The target is a leucine-rich repeat-containing N-terminal plant-type domain-containing protein from Pentapetalae.

Target sequence: MNQLTGTIPGRIFTFPITNLQLQRNLFSGRIAPDGQVSIANVDLSYNRLSGEISPLFSTVQSLYLNNNRFTGQVPGSFVDRLLAANIQVLYLQHNFLTGIQIDPTAEIPVSSSLCLQYNCMVPPVQTPCPLKAGKQTARPTAQCN

Starting minibinder sequence: MEIVNVDENKVYLAGALGLDLETKEELIEYFKKQGIKNIAFFVPEEDALYEFIYDEEDGEDTLILKKYPLD

Predicted complex (target, then binder):
Amino acid sequence: MNQLTGTIPGRIFTFPITNLQLQRNLFSGRIAPDGQVSIANVDLSYNRLSGEISPLFSTVQSLYLNNNRFTGQVPGSFVDRLLAANIQVLYLQHNFLTGIQIDPTAEIPVSSSLCLQYNCMVPPVQTPCPLKAGKQTARPTAQCN
Amino acid sequence: MEIVNVDENKVYLAGALGLDLETKEELIEYFKKQGIKNIAFFVPEEDALYEFIYDEEDGEDTLILKKYPLD
């Protein structure tokens, strides 16, 4: 059943679980938690999720959203928590994100990984990322209009 | 929240994680190899979230399954 389809209900993110694994399915549509998220690890990578990323996910310590169709700006709460070392993994590569408000000179904690390759913005900062995340570049402009 | 006993041959639910495992022992070995203790996943057909929880104490492996119905 690794080809699950449909939308992901926001309520699943409010349960008292630790490690949520939904990656590499065909889930689509917009996604947002219905309330406060206390889950440590959430993997939603390699789906067809769209829309803007909910700031309610910024409490997740390891968040994999890579290889989806997310749009818009990265919510500021992610930047705040990343710089405070409260987020260890934030994979956003291979989406259609248009910006992230982070000072290019900000010192991202060495324990943290922020991956932004292949979005609709040039990554303003770099951290170590998996080889499969690709080069630190934006998508070709034609894919962003 | 409902606790579901894996003894009812619920290993097939690991298929939602892309795992083709037939026995409880195979699933336990998966947790050991990955170095993980729990995995939650969503099963749309049942409108429910499931969580496998693995633990090891004094050489004894345990595996339980929790079910969180959305309705």

Every structure and effect described here is a computational prediction, and none has been confirmed by experiment.

## Round 1

The binder mutations are A40→L + F42→A, both in the first strand. A40 rests against target I17 and L20 and forms backbone hydrogen bonds with N19 and Q21, while F42 contacts target P9, I12 and F27. As modeled, the pair appears to impair binding severely, leaving no reliable binding pose. Leucine may crowd the paired backbones, and alanine gives up a large hydrophobic surface; either could be responsible.

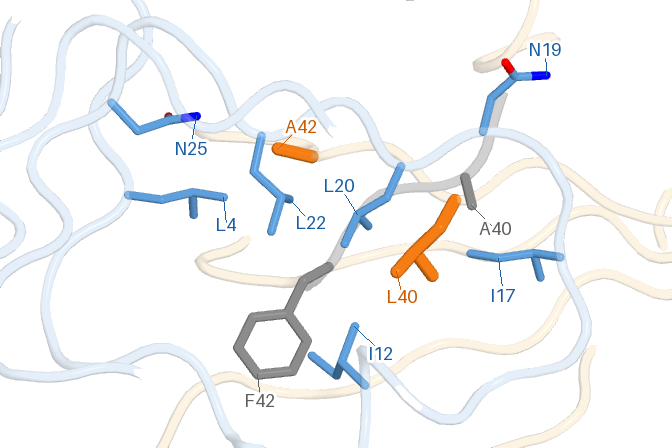
A40→L + F42→A near target I12, I17 and L20, with old side chains gray, new ones orange and target residues blue. These views use one predicted model apiece and draw its polar contacts as dashes; the description keeps to bonds found in a majority of the models.

## Round 2

A40→R + Y68→F changes the same alanine and a third-strand tyrosine that lies against target F15, P16 and I17. This combination is predicted to hurt binding badly, and the binder finds no definite placement. Phenylalanine keeps the ring, so the likelier problem is a long, charged arginine in a small nonpolar site.

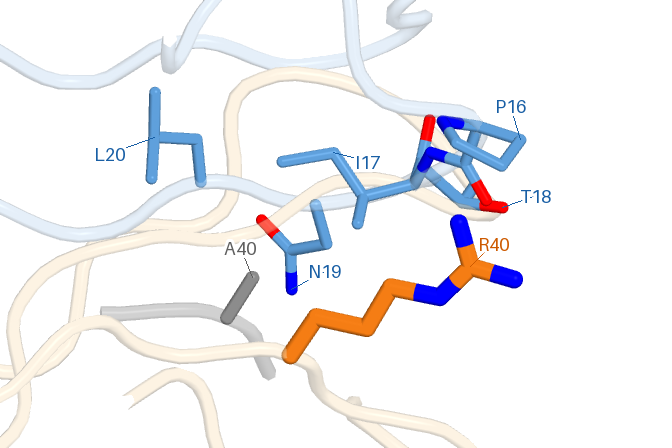
A40→R laid onto the earlier pose, near target I17, N19 and L20.

## Round 3

A40→P + L49→G alters the backbone-pairing alanine and a second-strand leucine that contacts target F15 and I17. The mutations are expected to weaken the complex greatly, and no convincing pose emerges. Proline lacks the amide hydrogen used in strand pairing, while glycine removes the leucine's hydrophobic contact, so both are plausible causes.

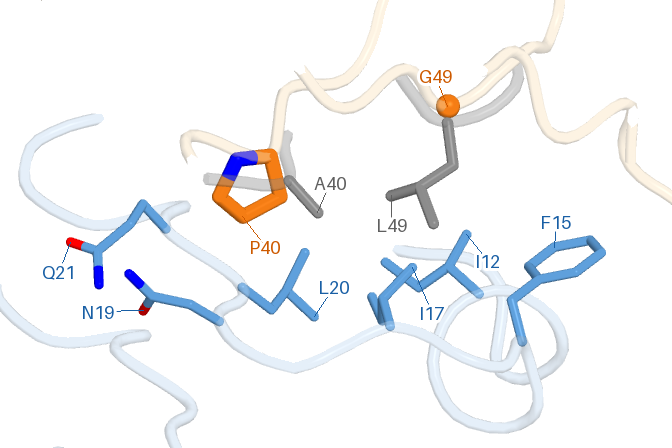
A40→P + L49→G laid onto the earlier pose, near target F15, I17, N19 and Q21.

## Round 4

A40→H + L70→Y pairs another change at 40 with one in a loop, where L70 touches target P9, I12 and F15 and makes a backbone hydrogen bond to R11. For predicted binding, the pair is highly detrimental, and the docking becomes uncertain. Either ring may be too bulky. Every replacement of A40 has fared poorly, suggesting a tight site, although none is tested alone.

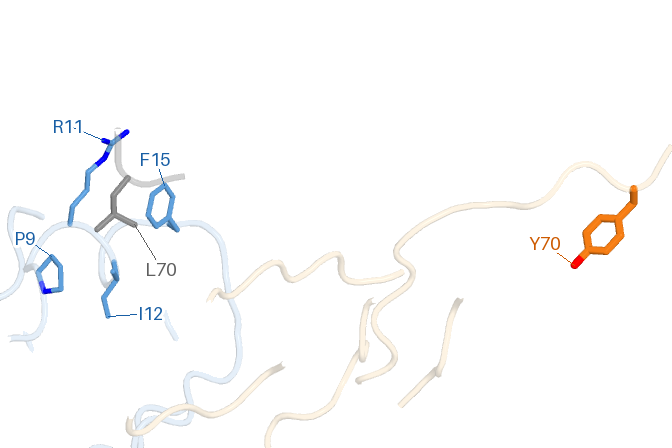
L70→Y laid onto the earlier pose, near target P9, R11, I12 and F15.

## Round 5

L49→M + E51→R changes two second-strand residues that both contact target I17. Binding is expected to fall far below that of the working design, with no dependable pose. Methionine stays hydrophobic but loses leucine's branched shape, and arginine reverses the charge at 51. Their effects cannot be separated.

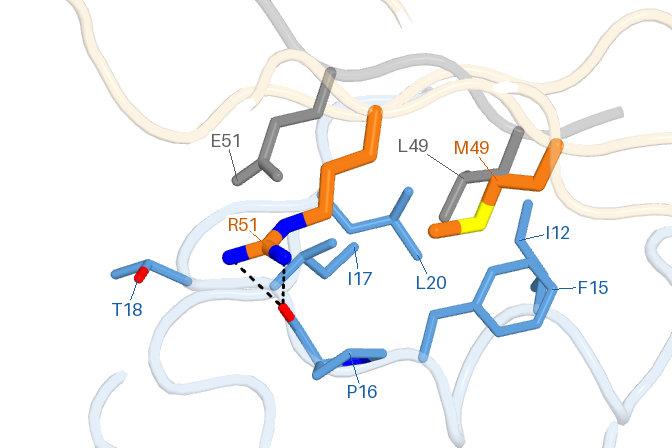
L49→M + E51→R near target F15, P16 and I17.

## Round 6

In A16→S + L49→F, the alanine belongs to the first helix and only grazes target M1 and N2, while the leucine sits against target F15 and I17. The predicted outcome is a large loss, with the binder's position unresolved. Phenylalanine is hydrophobic too, so shape may be what matters at 49, though the serine could contribute.

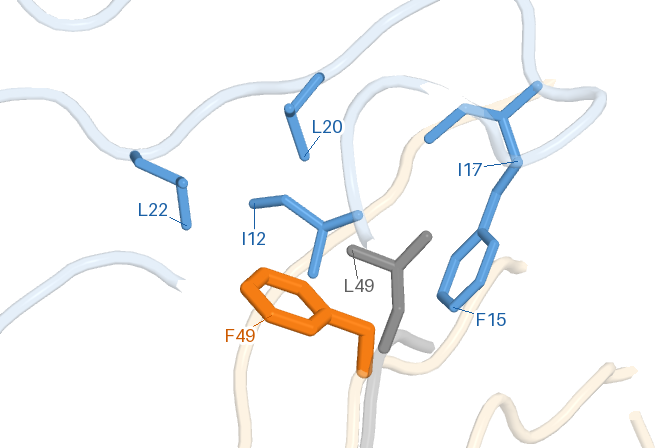
L49→F near target I12, F15, I17 and L20.

## Round 7

N5→K + E45→K places lysines at two loop positions that have no lasting contact with the target. In the model, binding appears essentially unaffected, and the working design is retained. Neither lysine engages the target, which probably explains why the added charge is tolerated. Binder L17 gains contact with target Q21, without evident benefit.

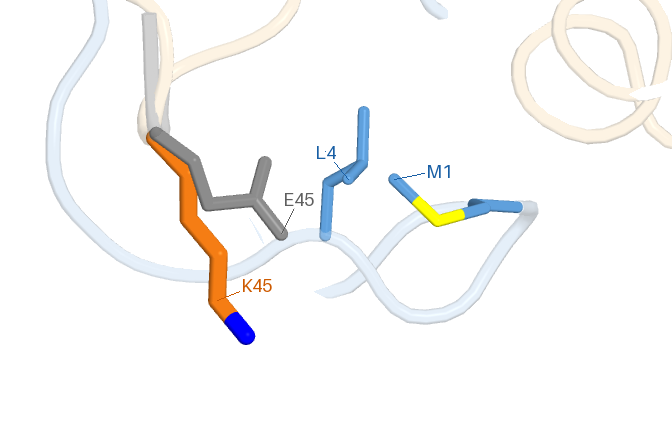
E45→K near target M1 and L4.

## Round 8

G18→S + E45→D also involves loops: G18 brushes target N2, and E45 makes no persistent contact. The pair is predicted neither to help nor to hurt appreciably, and is not kept. S18 lightly touches target N2 and R24, D45 stays free, and binder L17 again meets target Q21. These peripheral positions seem to tolerate polar substitutions.

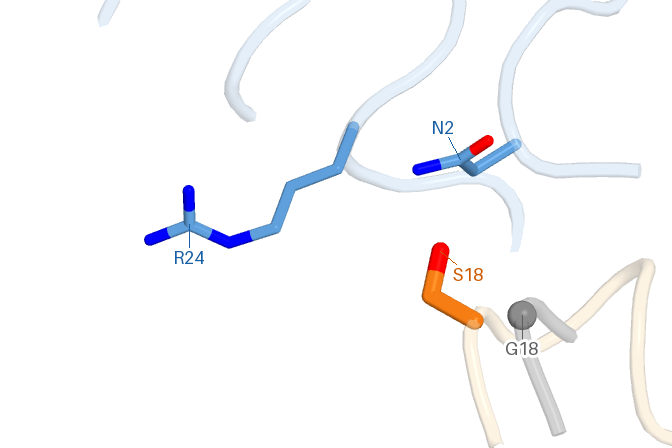
G18→S near target N2 and R24.

## Round 9

I39→Y + E45→V replaces a first-strand isoleucine lying against target Q21, along with the noncontacting loop glutamate. The complex is expected to be much weaker. Y39 still meets Q21 and V45 makes no steady contact, so the contacts do not explain the loss. Since 45 accepts lysine and aspartate, suspicion falls on tyrosine, though valine is not cleared.

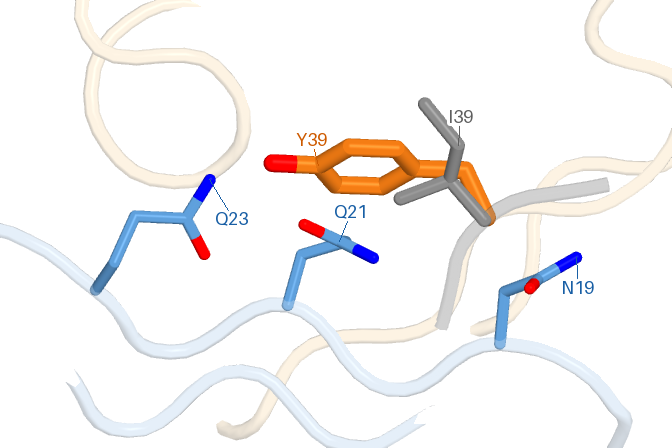
I39→Y near target N19, Q21 and Q23.

## Round 10

I39→M + F41→A changes that isoleucine and a nearby phenylalanine that only skims target L20, Q21 and L22. The modeled effect on binding is strongly detrimental. M39 keeps the Q21 contact and A41 still grazes Q21 and L22, but binder P44 loses its contact with target F27. Isoleucine's strand-favoring shape or phenylalanine's bulk may help hold this segment in position.

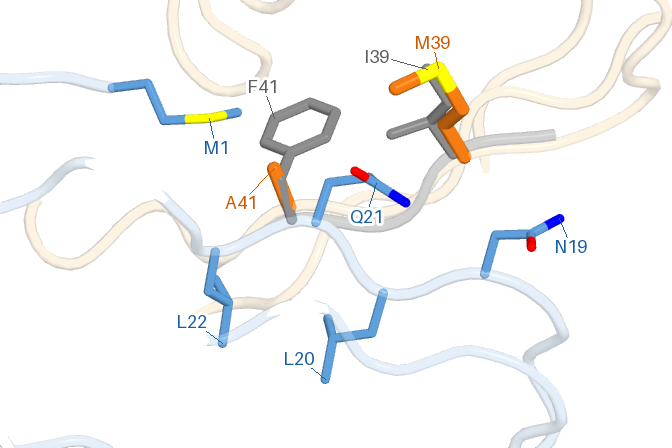
I39→M + F41→A near target N19, L20, Q21 and L22.

## Round 11

L49→T + P69→Y alters the leucine against target F15 and I17 and a third-strand proline in slight contact with target R11 and F15. Predicted binding drops sharply, and no trustworthy pose remains. The smaller, more polar threonine probably covers the hydrophobic patch poorly, while replacing proline may loosen the binder's end.

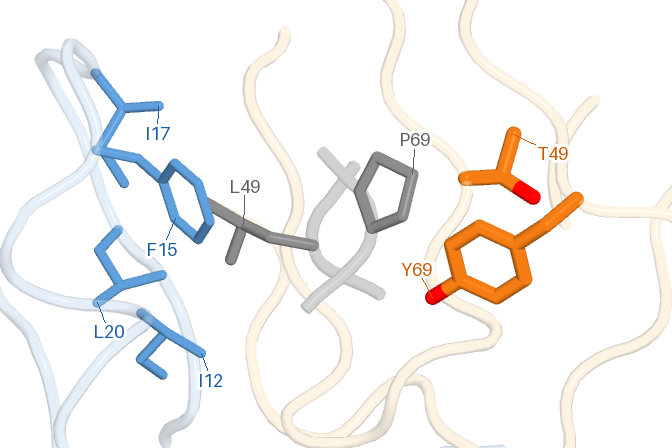
L49→T + P69→Y laid onto the earlier pose, near target I12, F15 and I17.

## Round 12

A16→E + L49→F revisits the helix alanine near target M1 and N2 and the leucine on target F15 and I17. The computed result is a large loss, without a settled pose. Phenylalanine at 49 is shared with round 6, making it a natural suspect, but both variants also make position 16 polar.

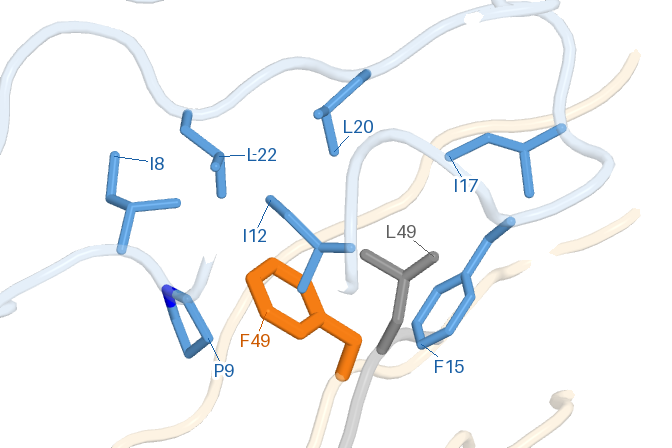
L49→F near target I12, F15, I17 and L22.

## Round 13

In L17→I + N38→S, the binder's helix leucine lightly touches target Q21, and its first-strand asparagine forms a backbone hydrogen bond to target N19. The pair appears to enhance predicted binding and becomes the working design. S38 keeps the hydrogen bond, binder I17 grazes target N2 and Q21, and binder G18 gains a backbone hydrogen bond to N2. The helix end may sit more favorably, but neither mutation can be credited alone.

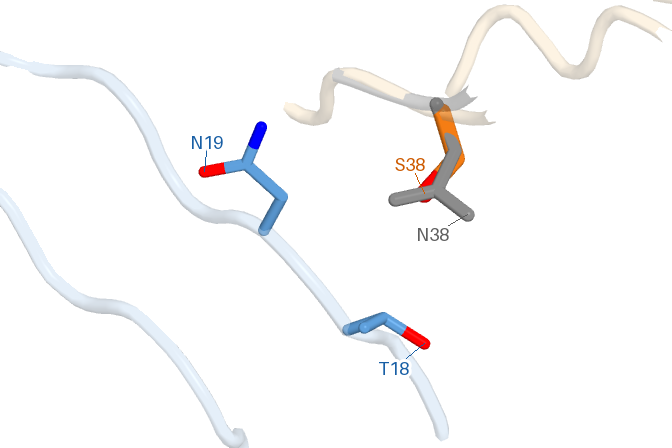
N38→S near target T18 and N19.

## Round 14

L13→K + P69→K changes a helix leucine with no stable target contact and the proline at the edge of target R11 and F15. The pair is predicted to hurt binding and is discarded. K13 makes no steady contact, and K69 grazes only F15. Losing the leucine might unsettle the helix, or losing proline's rigidity might disturb neighboring Y68 and L70.

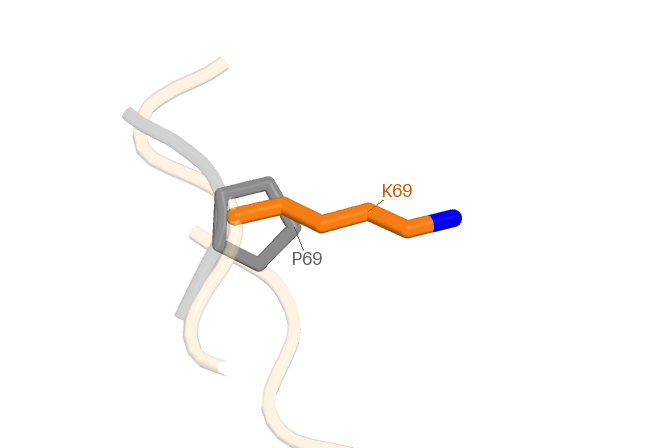
P69→K, with no target residue close enough to be drawn.

## Round 15

V11→I + A14→L enlarges two residues in the first helix, neither in regular contact with the target. The mutations are expected to strengthen the complex and join the working design. The new side chains also stay off the target, but binder A16 now rests on target L4 and makes a backbone hydrogen bond to N25. The benefit is probably indirect, with added hydrophobic bulk adjusting how the helix sits.

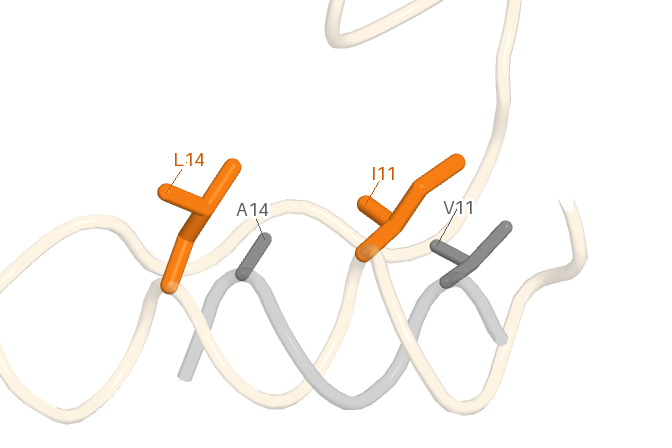
V11→I + A14→L, with no target residue close enough to be drawn.

## Round 16

I17→E + F41→L replaces the binder's helix isoleucine, now seated against target Q21 and L22, and the phenylalanine skimming target L20, Q21 and L22. For predicted binding this is very detrimental, and the binder has no assured placement. Glutamate may bury a charge beside L22, and shrinking F41 may remove support, as suspected in round 10.

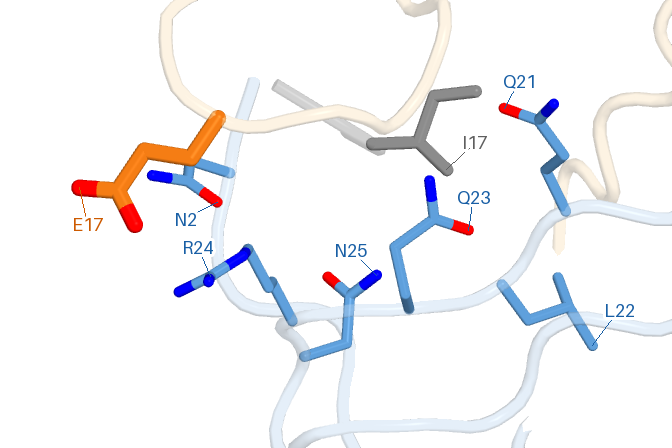
I17→E laid onto the earlier pose, near target Q21, L22 and R24.

## Round 17

L49→F + Y68→I changes the leucine that now contacts target I12, F15 and I17, and the tyrosine against target F15, P16 and I17. Binding is expected to decrease steeply relative to the working design, with no credible pose. Phenylalanine may again fit poorly at 49, and isoleucine cannot supply tyrosine's flat ring.

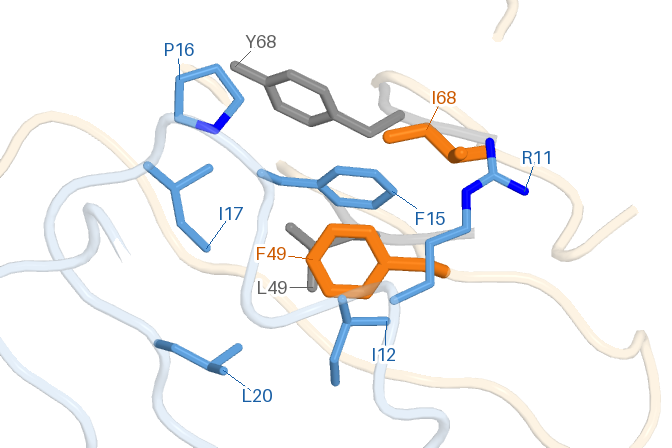
L49→F + Y68→I near target I12, F15, P16 and I17.

## The resulting design

The best design comes from round 15 and carries V11→I + A14→L + L17→I + N38→S. It is predicted to bind far better than the starting design, with a confidently modeled interface.

Final sequence: MEIVNVDENKIYLLGAIGLDLETKEELIEYFKKQGIKSIAFFVPEEDALYEFIYDEEDGEDTLILKKYPLD

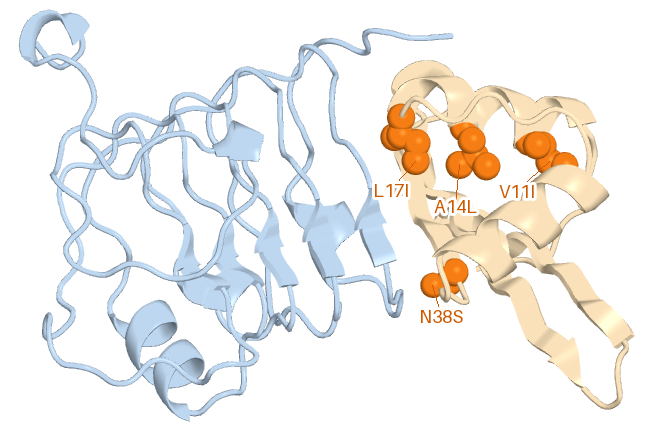
The final complex, with the target pale blue, the binder pale orange and side chains that differ from the start as orange spheres.

## What the target wants

The predictions favor a binder strand that pairs with the target backbone at N19 and Q21, with a small alanine at binder position 40, isoleucine at 39 and serine or asparagine at 38. Alongside it, binder F42, P44, L49, Y68 and L70 cover the hydrophobic surface formed by target L4, P9, I12, F15, P16, I17 and F27, with binder E51 also touching target I17. On the binder's helix, the preferred arrangement has A16 against target L4 and a branched hydrophobic residue at 17 against target Q21 and L22, supported by larger nonpolar residues at 11 and 14.

The predictions argue against bulk or proline at binder position 40, replacing L49 or P69, shrinking F41 or F42, and adding polarity at 13, 16 or 17. Loop positions 5, 18 and 45 tolerate the polar changes tried. Because all mutations come in pairs, each single-position preference remains an inference.